# Reshaping an antibody interface with a cystatin domain

An arginine on a helix stood at the center of this site on a cystatin domain-containing protein from Durocryptodira. The binder was an antibody Fv, numbered sequentially along each chain. Every structure, gain and loss described here was computed rather than measured.

Target sequence: MSSMGGWSETLDATRKVQVIADEVKPQLEEKDKKPYPVFVAIKYRSQMVAGTNYLIKVSVSNSNDECVHLKVFQSLPHEKKGPSLTSYETGKTKNDPLEPF

Starting design: VH: EVQLLESGGGVVQPGGSLRLSCAASGFTLSSYSMNWVRQAPGRGLEWVSAIQRIPDFTYYADSVKGRFTISRDNSKNTLYLQMNSLRAEDTAVYYCAKGPNRSINYYLDVPLDYWGQGTLVTVSS VL: DIVMTQSPLSLPVTPGEPASISCRSSQSLLLNEWKSLLDWYLQKPGQSPQLLIYLASNRASGVPDRFSGSGSGTDFTLKISRVEAEDVGVYYCMQSLQFRRTFGQGTRLEIK

Predicted starting complex, target first:
């Protein structure tokens, strides 16, 4: 079920997607110069490449609708590399669409 | 020492409402994801709803979405299930069950490791 | 949603003999290369469900070593090496890869 640029439709995050988010969280904190004590994946999209690109909507507040969008690259499993944060957007809400960037 | 005690079940007409409670002891309820699971008489288990520990995100089975609302009161260490627009097919024993603490450690146990005794909801005309 | 399919649905067993229950998921349950988010529960007659196996192969506390779980990805097996009278009940597999969990239909184990 391909859509824009070979990206999947927006899906609910799974525990696997949460693990990916958690693994790149330190990279985000370093680049954004900000701690993220709340970091809960809620939506994602994926794109098959030589590996997988992910777009992940992460809630960064307990009760407020504050989100960040992450672009993450996960190499193929046999390459034994952790996921890498490619880029990110802050200042999002849960209702902002998860668009390729 | 973990204990879960459901209450609030009973007999109700179709279209009616009930609120189930699950009193937790031996752990801080807000530190875990919490679940409702039901079992119609003579039938298998059906997962109904969950609430995440942080933030207060909720999930529902399609069969109950829009009619049931999961919530919790941290000051009372109690989980709730508000059931509206009840149907005959909602007749079941309802269990609350403790889920895992969401953690950055992906080896964390994710099972429903503690269950209450259940409370019976009967929806009949 | 991820569909969980168990077989057999009914399993009469002679005491002392082994039993095997299959569970298949419609999608991979891999969290990573080694862990599958598949659990097994036993509901004994008149009781609440109890956890037997988590992460496909780990026995929960207090579960006898005659119970074992195996499998990965989409195909999972629960084995009982020597069935005892106390093992009677309904066995369920459950996936937790999604936050919206789903159970298999259950396998009723009975002594024949």
């Amino acid at each position: 079920m391909s859509s824009m640029g070979g990206w999947s439709e927006t899906l609910d995050a799974t525990r696997k997607v949460q693990v990916i988010a958690d693994e790149v969280k330190p990279q985000l904190e370093e680049k954004d110069k900000k701690p993220y004590p709340v970091f809960v994946a809620i939506k994602y999209r994926s794109q098959m490449v030589a590996g997988t690109n992910y777009l992940i909507k992460v809630s960064v507040s307990n009760s407020n609708d504050e989100c960040v969008h992450l672009k993450v690259f996960q190499s193929l499993p046999h390459e034994k590399k952790g996921p890498s944060l490619t880029s990110y957007e802050t200042g999002k809400t849960k209702n902002d669409p998860l668009e390729p960037f | 020492e973990v204990q879960l005690l459901e209450s609030g079940g009973g007999v109700v007409q179709p279209g009616g409402s009930l609120r189930l409670s699950c009193a937790a002891s031996g752990f801080t309820l807000s530190s875990y994801s919490m679940n409702w699971v039901r079992q119609a008489p003579g039938r298998g288990l059906e997962w109904v709803s969950a609430i995440q520990r942080i933030p207060d995100f909720t999930y529902y089975a399609d069969s109950v979405k829009g009619r049931f609302t999961i919530s919790r009161d941290n000051s009372k260490n109690t989980l709730y299930l508000q059931m509206n627009s009840l149907r005959a097919e909602d007749t079941a024993v309802y269990y609350c069950a403790k889920g895992p603490n969401r953690s950055i450690n992906y080896y964390l146990d994710v099972p429903l490791d503690y269950w209450g005794q259940g409370t019976l909801v009967t929806v009949s005309s | 949603d991820i569909v969980m399919t168990q077989s057999p649905l009914s399993l009469p067993v002679t005491p002392g003999e082994p039993a095997s229950i299959s569970c298949r998921s419609s999608q991979s349950l891999l969290l990573n290369e080694w862990k599958s988010l598949l659990d097994w529960y036993l509901q004994k007659p008149g009781q609440s469900p109890q956890l037997l196996i988590y992460l496909a192969s780990n026995r929960a506390s207090g579960v006898p070593d005659r119970f074992s779980g195996s499998g990965s990805g989409t195909d999972f097996t629960l084995k009982i090496s020597r069935v005892e009278a106390e093992d009677v009940g309904v066995y369920y597999c459950m996936q937790s890869l999604q936050f919206r969990r789903t159970f298999g239909q259950g396998t009723r184990l009975e002594i024949k």

Binder residues are labeled heavy or light; all others belong to the target. Initially, light-chain loops surrounded that arginine, Arg15, while heavy-chain loops reached Gln18, Val19 and Asp22 on the helix and a patch formed by Val40, Ser59 and Asn62.

## Candidate 1

Alanine was put in place of heavy Pro55, methionine in place of light Leu97 and lysine in place of light Arg100. The proline had rested against Val40 and Asn62, the leucine had shared a backbone hydrogen bond with Arg15, and light Arg100 had no lasting contact.

When these substitutions were modeled, the complex was stabilized, and this became the running best. The methionine kept the backbone bond and added packing against Thr14 and Lys16, while neither other newcomer made steady contact. Its long, flexible side chain may explain the gain, though it was not tested alone.

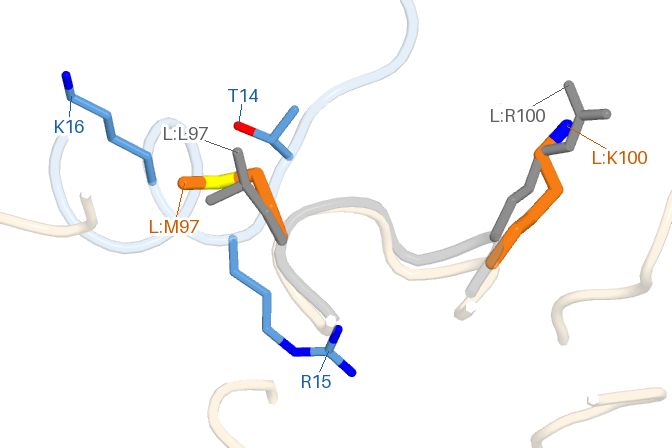
Methionine in place of light Leu97 and lysine in place of light Arg100 are shown with Thr14, Arg15 and Lys16 (old side chains gray, new orange, target blue). Only one of the repeated predictions is pictured each time, with dashes for its possible hydrogen bonds; the discussion ignores those that don't recur across predictions.

## Candidate 2

This candidate had tyrosine in place of heavy Asp56, histidine in place of heavy Asp109 and tryptophan in place of light Phe99. The first aspartate had no steady partner, the second grazed Arg15, and the phenylalanine lay against Thr14 and Arg15.

The predicted effect on binding, judged against the running best, was a large reduction. No reliable arrangement of the complex emerged, so contacts could not explain it.

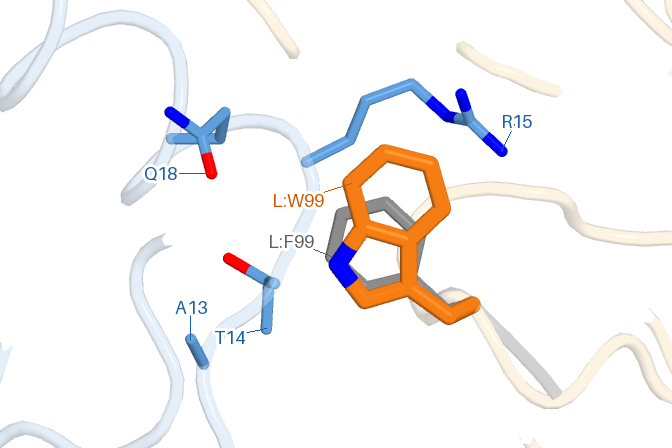
Tryptophan in place of light Phe99 is shown with Ala13, Thr14, Arg15 and Gln18.

## Candidate 3

Proline went in place of heavy Asp56, histidine in place of heavy Tyr107 and phenylalanine in place of light Leu31. The aspartate had been unengaged, the tyrosine had brushed Arg15 and Gln18, and the leucine had covered Lys16 and Val19.

These substitutions left the antibody a far weaker predicted binder. The proline reached Asn62 and the phenylalanine kept the leucine's partners, but the histidine made no steady contact. Heavy Phe57 lost Ser59, light Phe99 lost Thr14, and light Asp1 approached the like-charged Asp12, suggesting a disturbance across both chains.

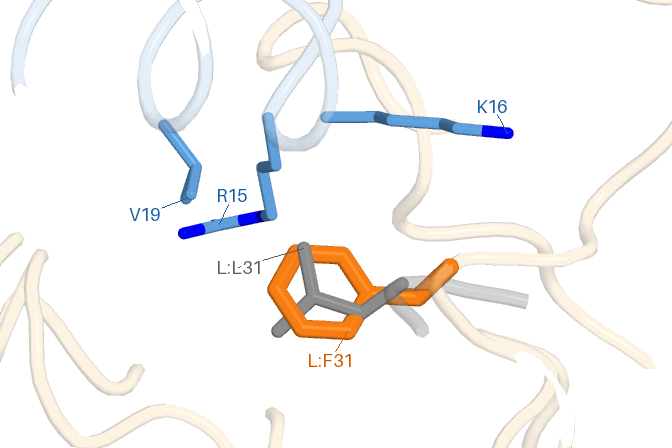
Phenylalanine in place of light Leu31 is shown with Arg15, Lys16 and Val19.

## Candidate 4

Tyrosine stood in place of heavy Phe57, and isoleucine in place of both light Leu30 and light Leu37. The phenylalanine had covered Val40, Ser59 and Asn62; the leucines had respectively grazed Lys16 and pressed against Arg15.

Carrying these substitutions, the antibody was predicted to bind worse than the running best. The isoleucines preserved the old contacts, and heavy Val110 reached Arg15. The tyrosine kept Val40 but traded its other partners for Ile42 and Asn64, hydrogen-bonding to the latter. Its hydroxyl may have suited this partly nonpolar patch poorly.

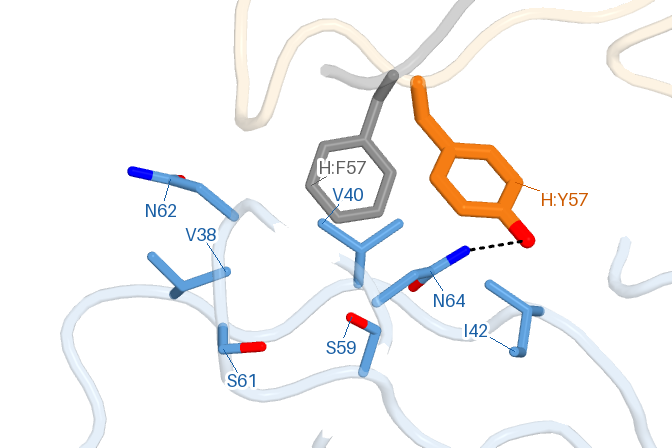
Tyrosine in place of heavy Phe57 is shown with Val40, Ile42, Ser59, Asn62 and Asn64.

## Candidate 5

The substitutions were tyrosine in place of heavy Gln52, glutamine in place of light Ser96 and leucine in place of light Phe99. All three originals had met Arg15, respectively by a glancing touch, a backbone hydrogen bond and packing that extended to Thr14.

When this set was modeled, the complex was greatly destabilized. The first two contacts survived, but the leucine only skimmed Arg15, Val40 and Ala41. The antibody shifted, gaining a backbone bond from heavy Ala55 to Asn62 while losing light-chain packing against Lys16 and Val19. The missing ring may have steadied the original orientation.

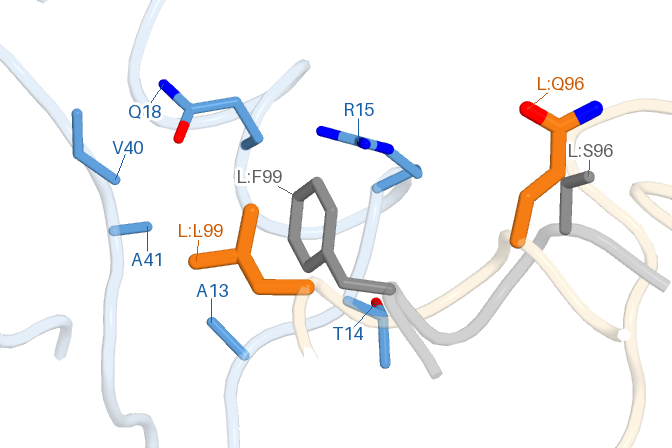
Leucine in place of light Phe99 and glutamine in place of light Ser96 are shown with Thr14, Arg15, Val40 and Ala41.

## Candidate 6

Tyrosine in place of heavy Phe57 was combined with arginine in place of heavy Asn105 and isoleucine in place of light Met97. The phenylalanine had occupied the Val40 patch, the asparagine had brushed Asp22, and the methionine had spanned Thr14 and Lys16.

Against the running best, the computed effect was a reduction in binding. The tyrosine met only Val40 and Ile42, the arginine found no partner, and the isoleucine kept just the backbone bond to Arg15. Lost packing in both chains was a plausible cause.

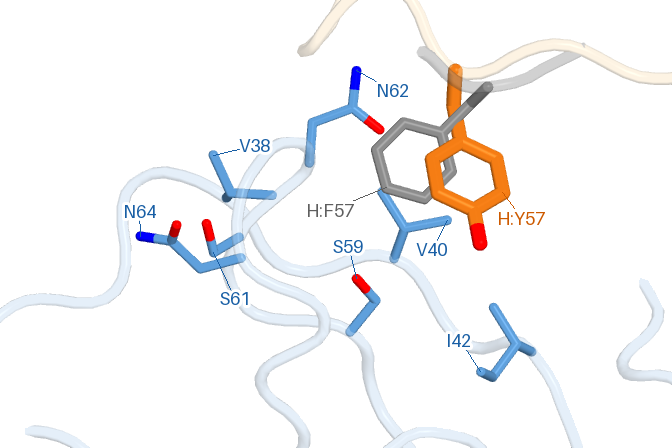
Tyrosine in place of heavy Phe57 is shown with Val40, Ile42, Ser59 and Asn62.

## Candidate 7

Here tyrosine was in place of heavy Asp56, phenylalanine in place of light Glu33 and tryptophan in place of light Ser96. The aspartate had lacked steady contact, the glutamate had skimmed Pro77, and the serine's backbone had bonded to Arg15.

The changes left a much weaker binder in the prediction, with no trustworthy placement on the target. Three added aromatic side chains may have caused crowding, but there were no contacts to confirm this.

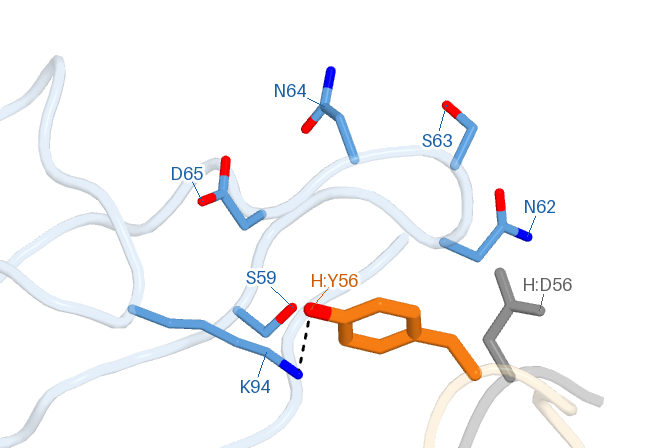
Tyrosine in place of heavy Asp56 is shown with Ser59, Asn62, Asn64 and Lys94.

## Candidate 8

Tyrosine in place of heavy Phe57 now accompanied glutamine in place of light Met97 and aspartate in place of light Gln98. The ring had covered the Val40 patch, and both light residues had made backbone bonds to Arg15, the methionine also touching Thr14 and Lys16.

With these substitutions, the antibody was expected to bind worse than the running best. The tyrosine hydrogen-bonded to Ser59 and the new glutamine to the Lys16 backbone, but the methionine's packing vanished, the aspartate lost Arg15, and light Leu31 left Lys16. New polar bonds apparently did not repay those losses.

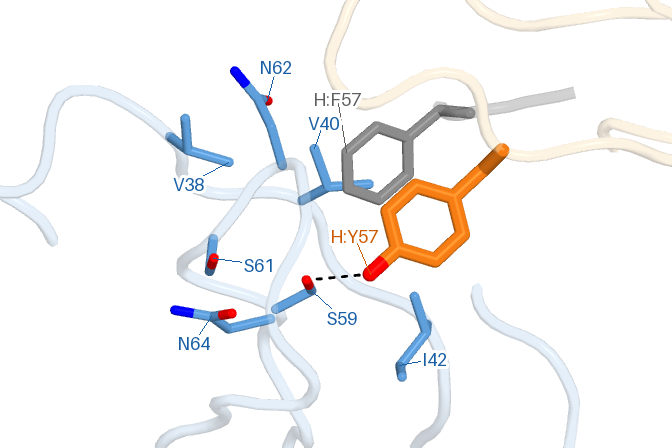
Tyrosine in place of heavy Phe57 is shown with Val40, Ile42 and Ser59.

## Candidate 9

Threonine was put in place of heavy Asn105, phenylalanine in place of heavy Tyr107 and histidine in place of light Phe99. The asparagine had grazed Asp22 and the tyrosine Arg15 and Gln18, while light Phe99 had rested on Thr14 and Arg15.

When these were modeled, the complex was strongly destabilized. The threonine settled against Asp22, but the new phenylalanine made no steady contact, the histidine held only Arg15, and light Leu31 lost Val19. The smaller, more polar histidine ring probably fitted less well.

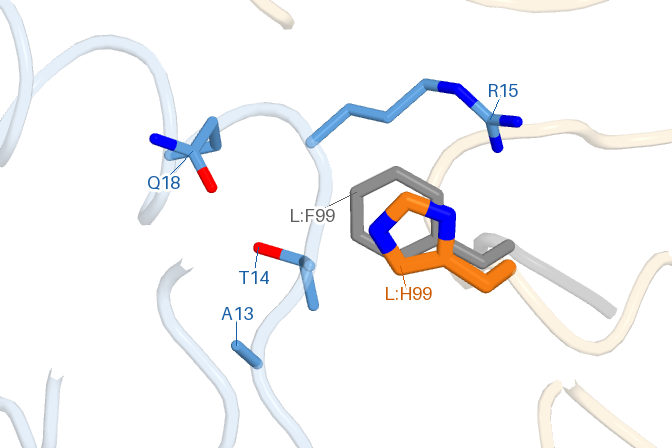
Histidine in place of light Phe99 is shown with Ala13, Thr14, Arg15 and Gln18.

## Candidate 10

This candidate carried methionine in place of heavy Gln52, alanine in place of heavy Tyr107 and threonine in place of heavy Val110. The glutamine had brushed Arg15, the tyrosine Arg15 and Gln18, and the valine had no steady partner.

The predicted effect on binding was an improvement, and this became the running best. The threonine lay against Arg15, which the methionine and alanine only grazed; the alanine also skimmed Val19. Removing a loosely engaged ring may have let the loop settle, although no substitution could be credited alone.

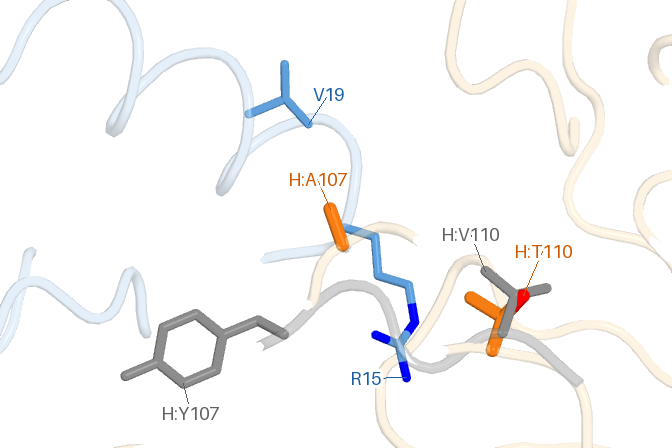
Alanine in place of heavy Tyr107 and threonine in place of heavy Val110 are shown with Arg15 and Val19, the old binder overlaid on the new pose.

## Candidate 11

Tryptophan went in place of heavy Met52, glutamine in place of light Leu30 and glutamate in place of light Phe99. The first two originals had lightly touched Arg15 and Lys16 respectively, and the phenylalanine had covered Thr14 and Arg15.

The substitutions left a far weaker predicted binder that could not be placed reliably. Contacts therefore offered no explanation, but putting a negative charge near Arg15 evidently did not rescue the combination.

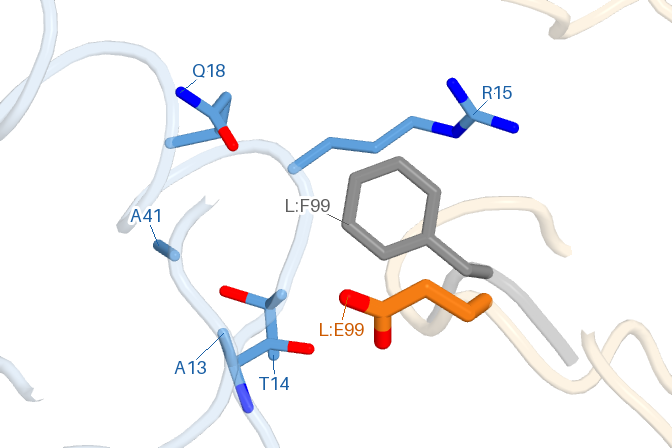
Glutamate in place of light Phe99 is overlaid on the earlier pose, with Thr14, Arg15 and Gln18.

## Candidate 12

Glutamate stood in place of heavy Ala107, aspartate in place of light Leu30 and serine in place of light Met97. The alanine had skimmed Arg15 and Val19, the leucine had grazed Lys16, and the methionine had lain across Thr14 and Lys16.

Carrying these, the antibody was computed to bind worse than the running best. Neither acid formed a salt bridge, and the serine retained only the backbone bond to Arg15. Heavy Phe57 gained Val38, light Phe99 traded Thr14 for Gln18, and light Leu31 lost Arg15. Serine was probably too short to replace the methionine's packing.

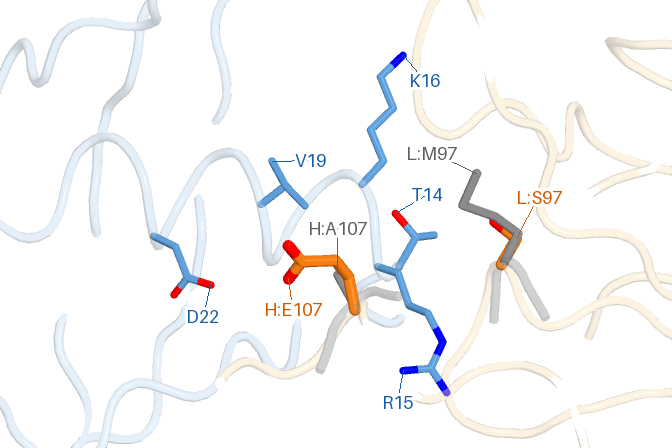
Serine in place of light Met97 and glutamate in place of heavy Ala107 are shown with Thr14, Arg15, Lys16 and Val19.

## Candidate 13

The substitutions were tyrosine in place of heavy Arg102, glycine in place of heavy Ser103 and serine in place of light Arg101. Neither heavy residue had steady contact in the running best, although heavy Arg102 had originally paired with Asp22. Light Arg101 had sat near the like-charged Arg15.

When the set was modeled, the complex was stabilized, giving a new running best. No newcomer touched the target steadily. Light Phe99 gained Gln18, while heavy Tyr106 and light Leu31 lost contacts with Arg15. Relief of charge repulsion was a likely contributor, though it was not isolated.

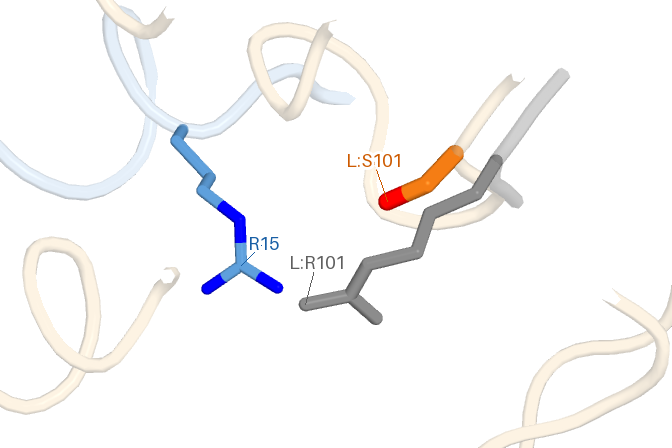
Serine in place of light Arg101 is shown with Arg15.

## Candidate 14

Valine was put in place of heavy Gly99, glycine in place of heavy Ile104 and tyrosine in place of light Lys35. Only the isoleucine had reached the target, grazing Asp22.

Judged against the running best, predicted binding fell sharply. None of the new residues made steady contact, and light Phe99 lost Gln18. These small changes hardly explained the result; moving a glycine within the heavy loop may have altered its shape.

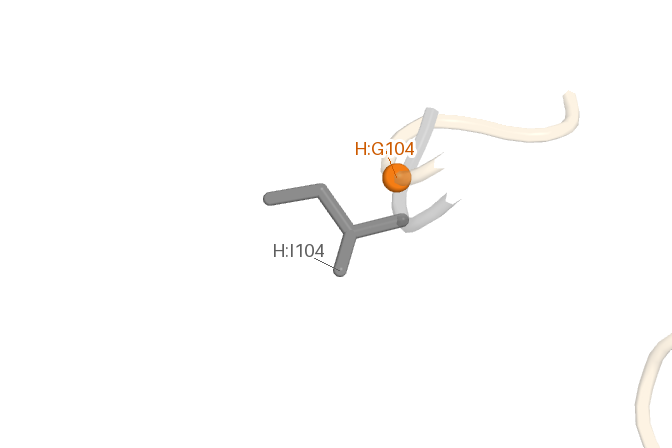
Glycine in place of heavy Ile104 is shown, with no target residue near enough to draw.

## Candidate 15

Proline went in place of heavy Phe57, tyrosine in place of light Leu31 and isoleucine in place of light Ser96. The phenylalanine had covered Val40 and Ser59, the leucine Lys16 and Val19, and the serine's backbone had bonded to Arg15.

These substitutions left a weaker predicted binder. Both light replacements kept their contacts and heavy Leu108 gained Val19, but the proline reached only Val40 and light Leu37 lost Arg15. Thinner packing at both patches was a possible cause.

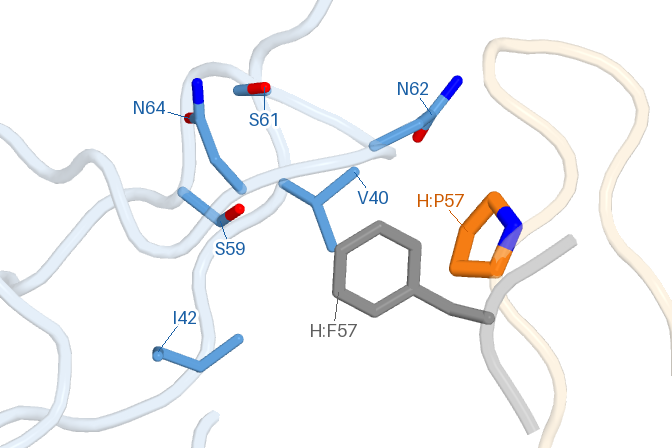
Proline in place of heavy Phe57 is shown with Val40, Ile42 and Ser59.

## What the target wanted

Candidate 13, which inherited the substitutions of candidates 1 and 10, was the overall best. It was predicted to bind far better than the start, with a confidently modeled interface.

Final design: VH: EVQLLESGGGVVQPGGSLRLSCAASGFTLSSYSMNWVRQAPGRGLEWVSAIMRIADFTYYADSVKGRFTISRDNSKNTLYLQMNSLRAEDTAVYYCAKGPNYGINYALDTPLDYWGQGTLVTVSS VL: DIVMTQSPLSLPVTPGEPASISCRSSQSLLLNEWKSLLDWYLQKPGQSPQLLIYLASNRASGVPDRFSGSGSGTDFTLKISRVEAEDVGVYYCMQSMQFKSTFGQGTRLEIK

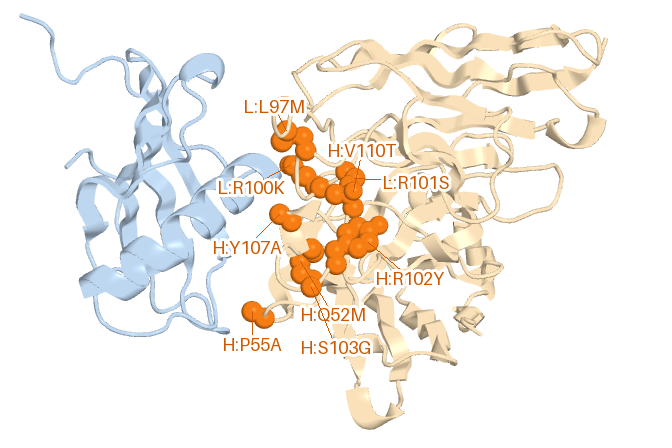
The final complex is shown with the target pale blue, the binder pale orange and side chains that differ from the start as orange spheres.

The predictions favored surrounding Arg15 with uncharged groups: backbone hydrogen bonds from light Ser96, light Met97 and heavy Ala107, and packing from light Leu37, light Phe99 and heavy Thr110. They favored a long nonpolar side chain at light 97 to span Thr14 and Lys16, and plain phenyl rings at light 99 and at heavy 57, the latter over Val40 and Ser59. Light Leu31 covered Lys16 and Val19, while heavy Tyr106, never varied, hydrogen-bonded to Gln18 and the Phe39 backbone.

The predictions disfavored every candidate that replaced light Phe99, light Met97 or heavy Phe57, or enlarged light Ser96, and they suggested avoiding positive charge at light 101. Because substitutions always came in groups, each preference remained an inference.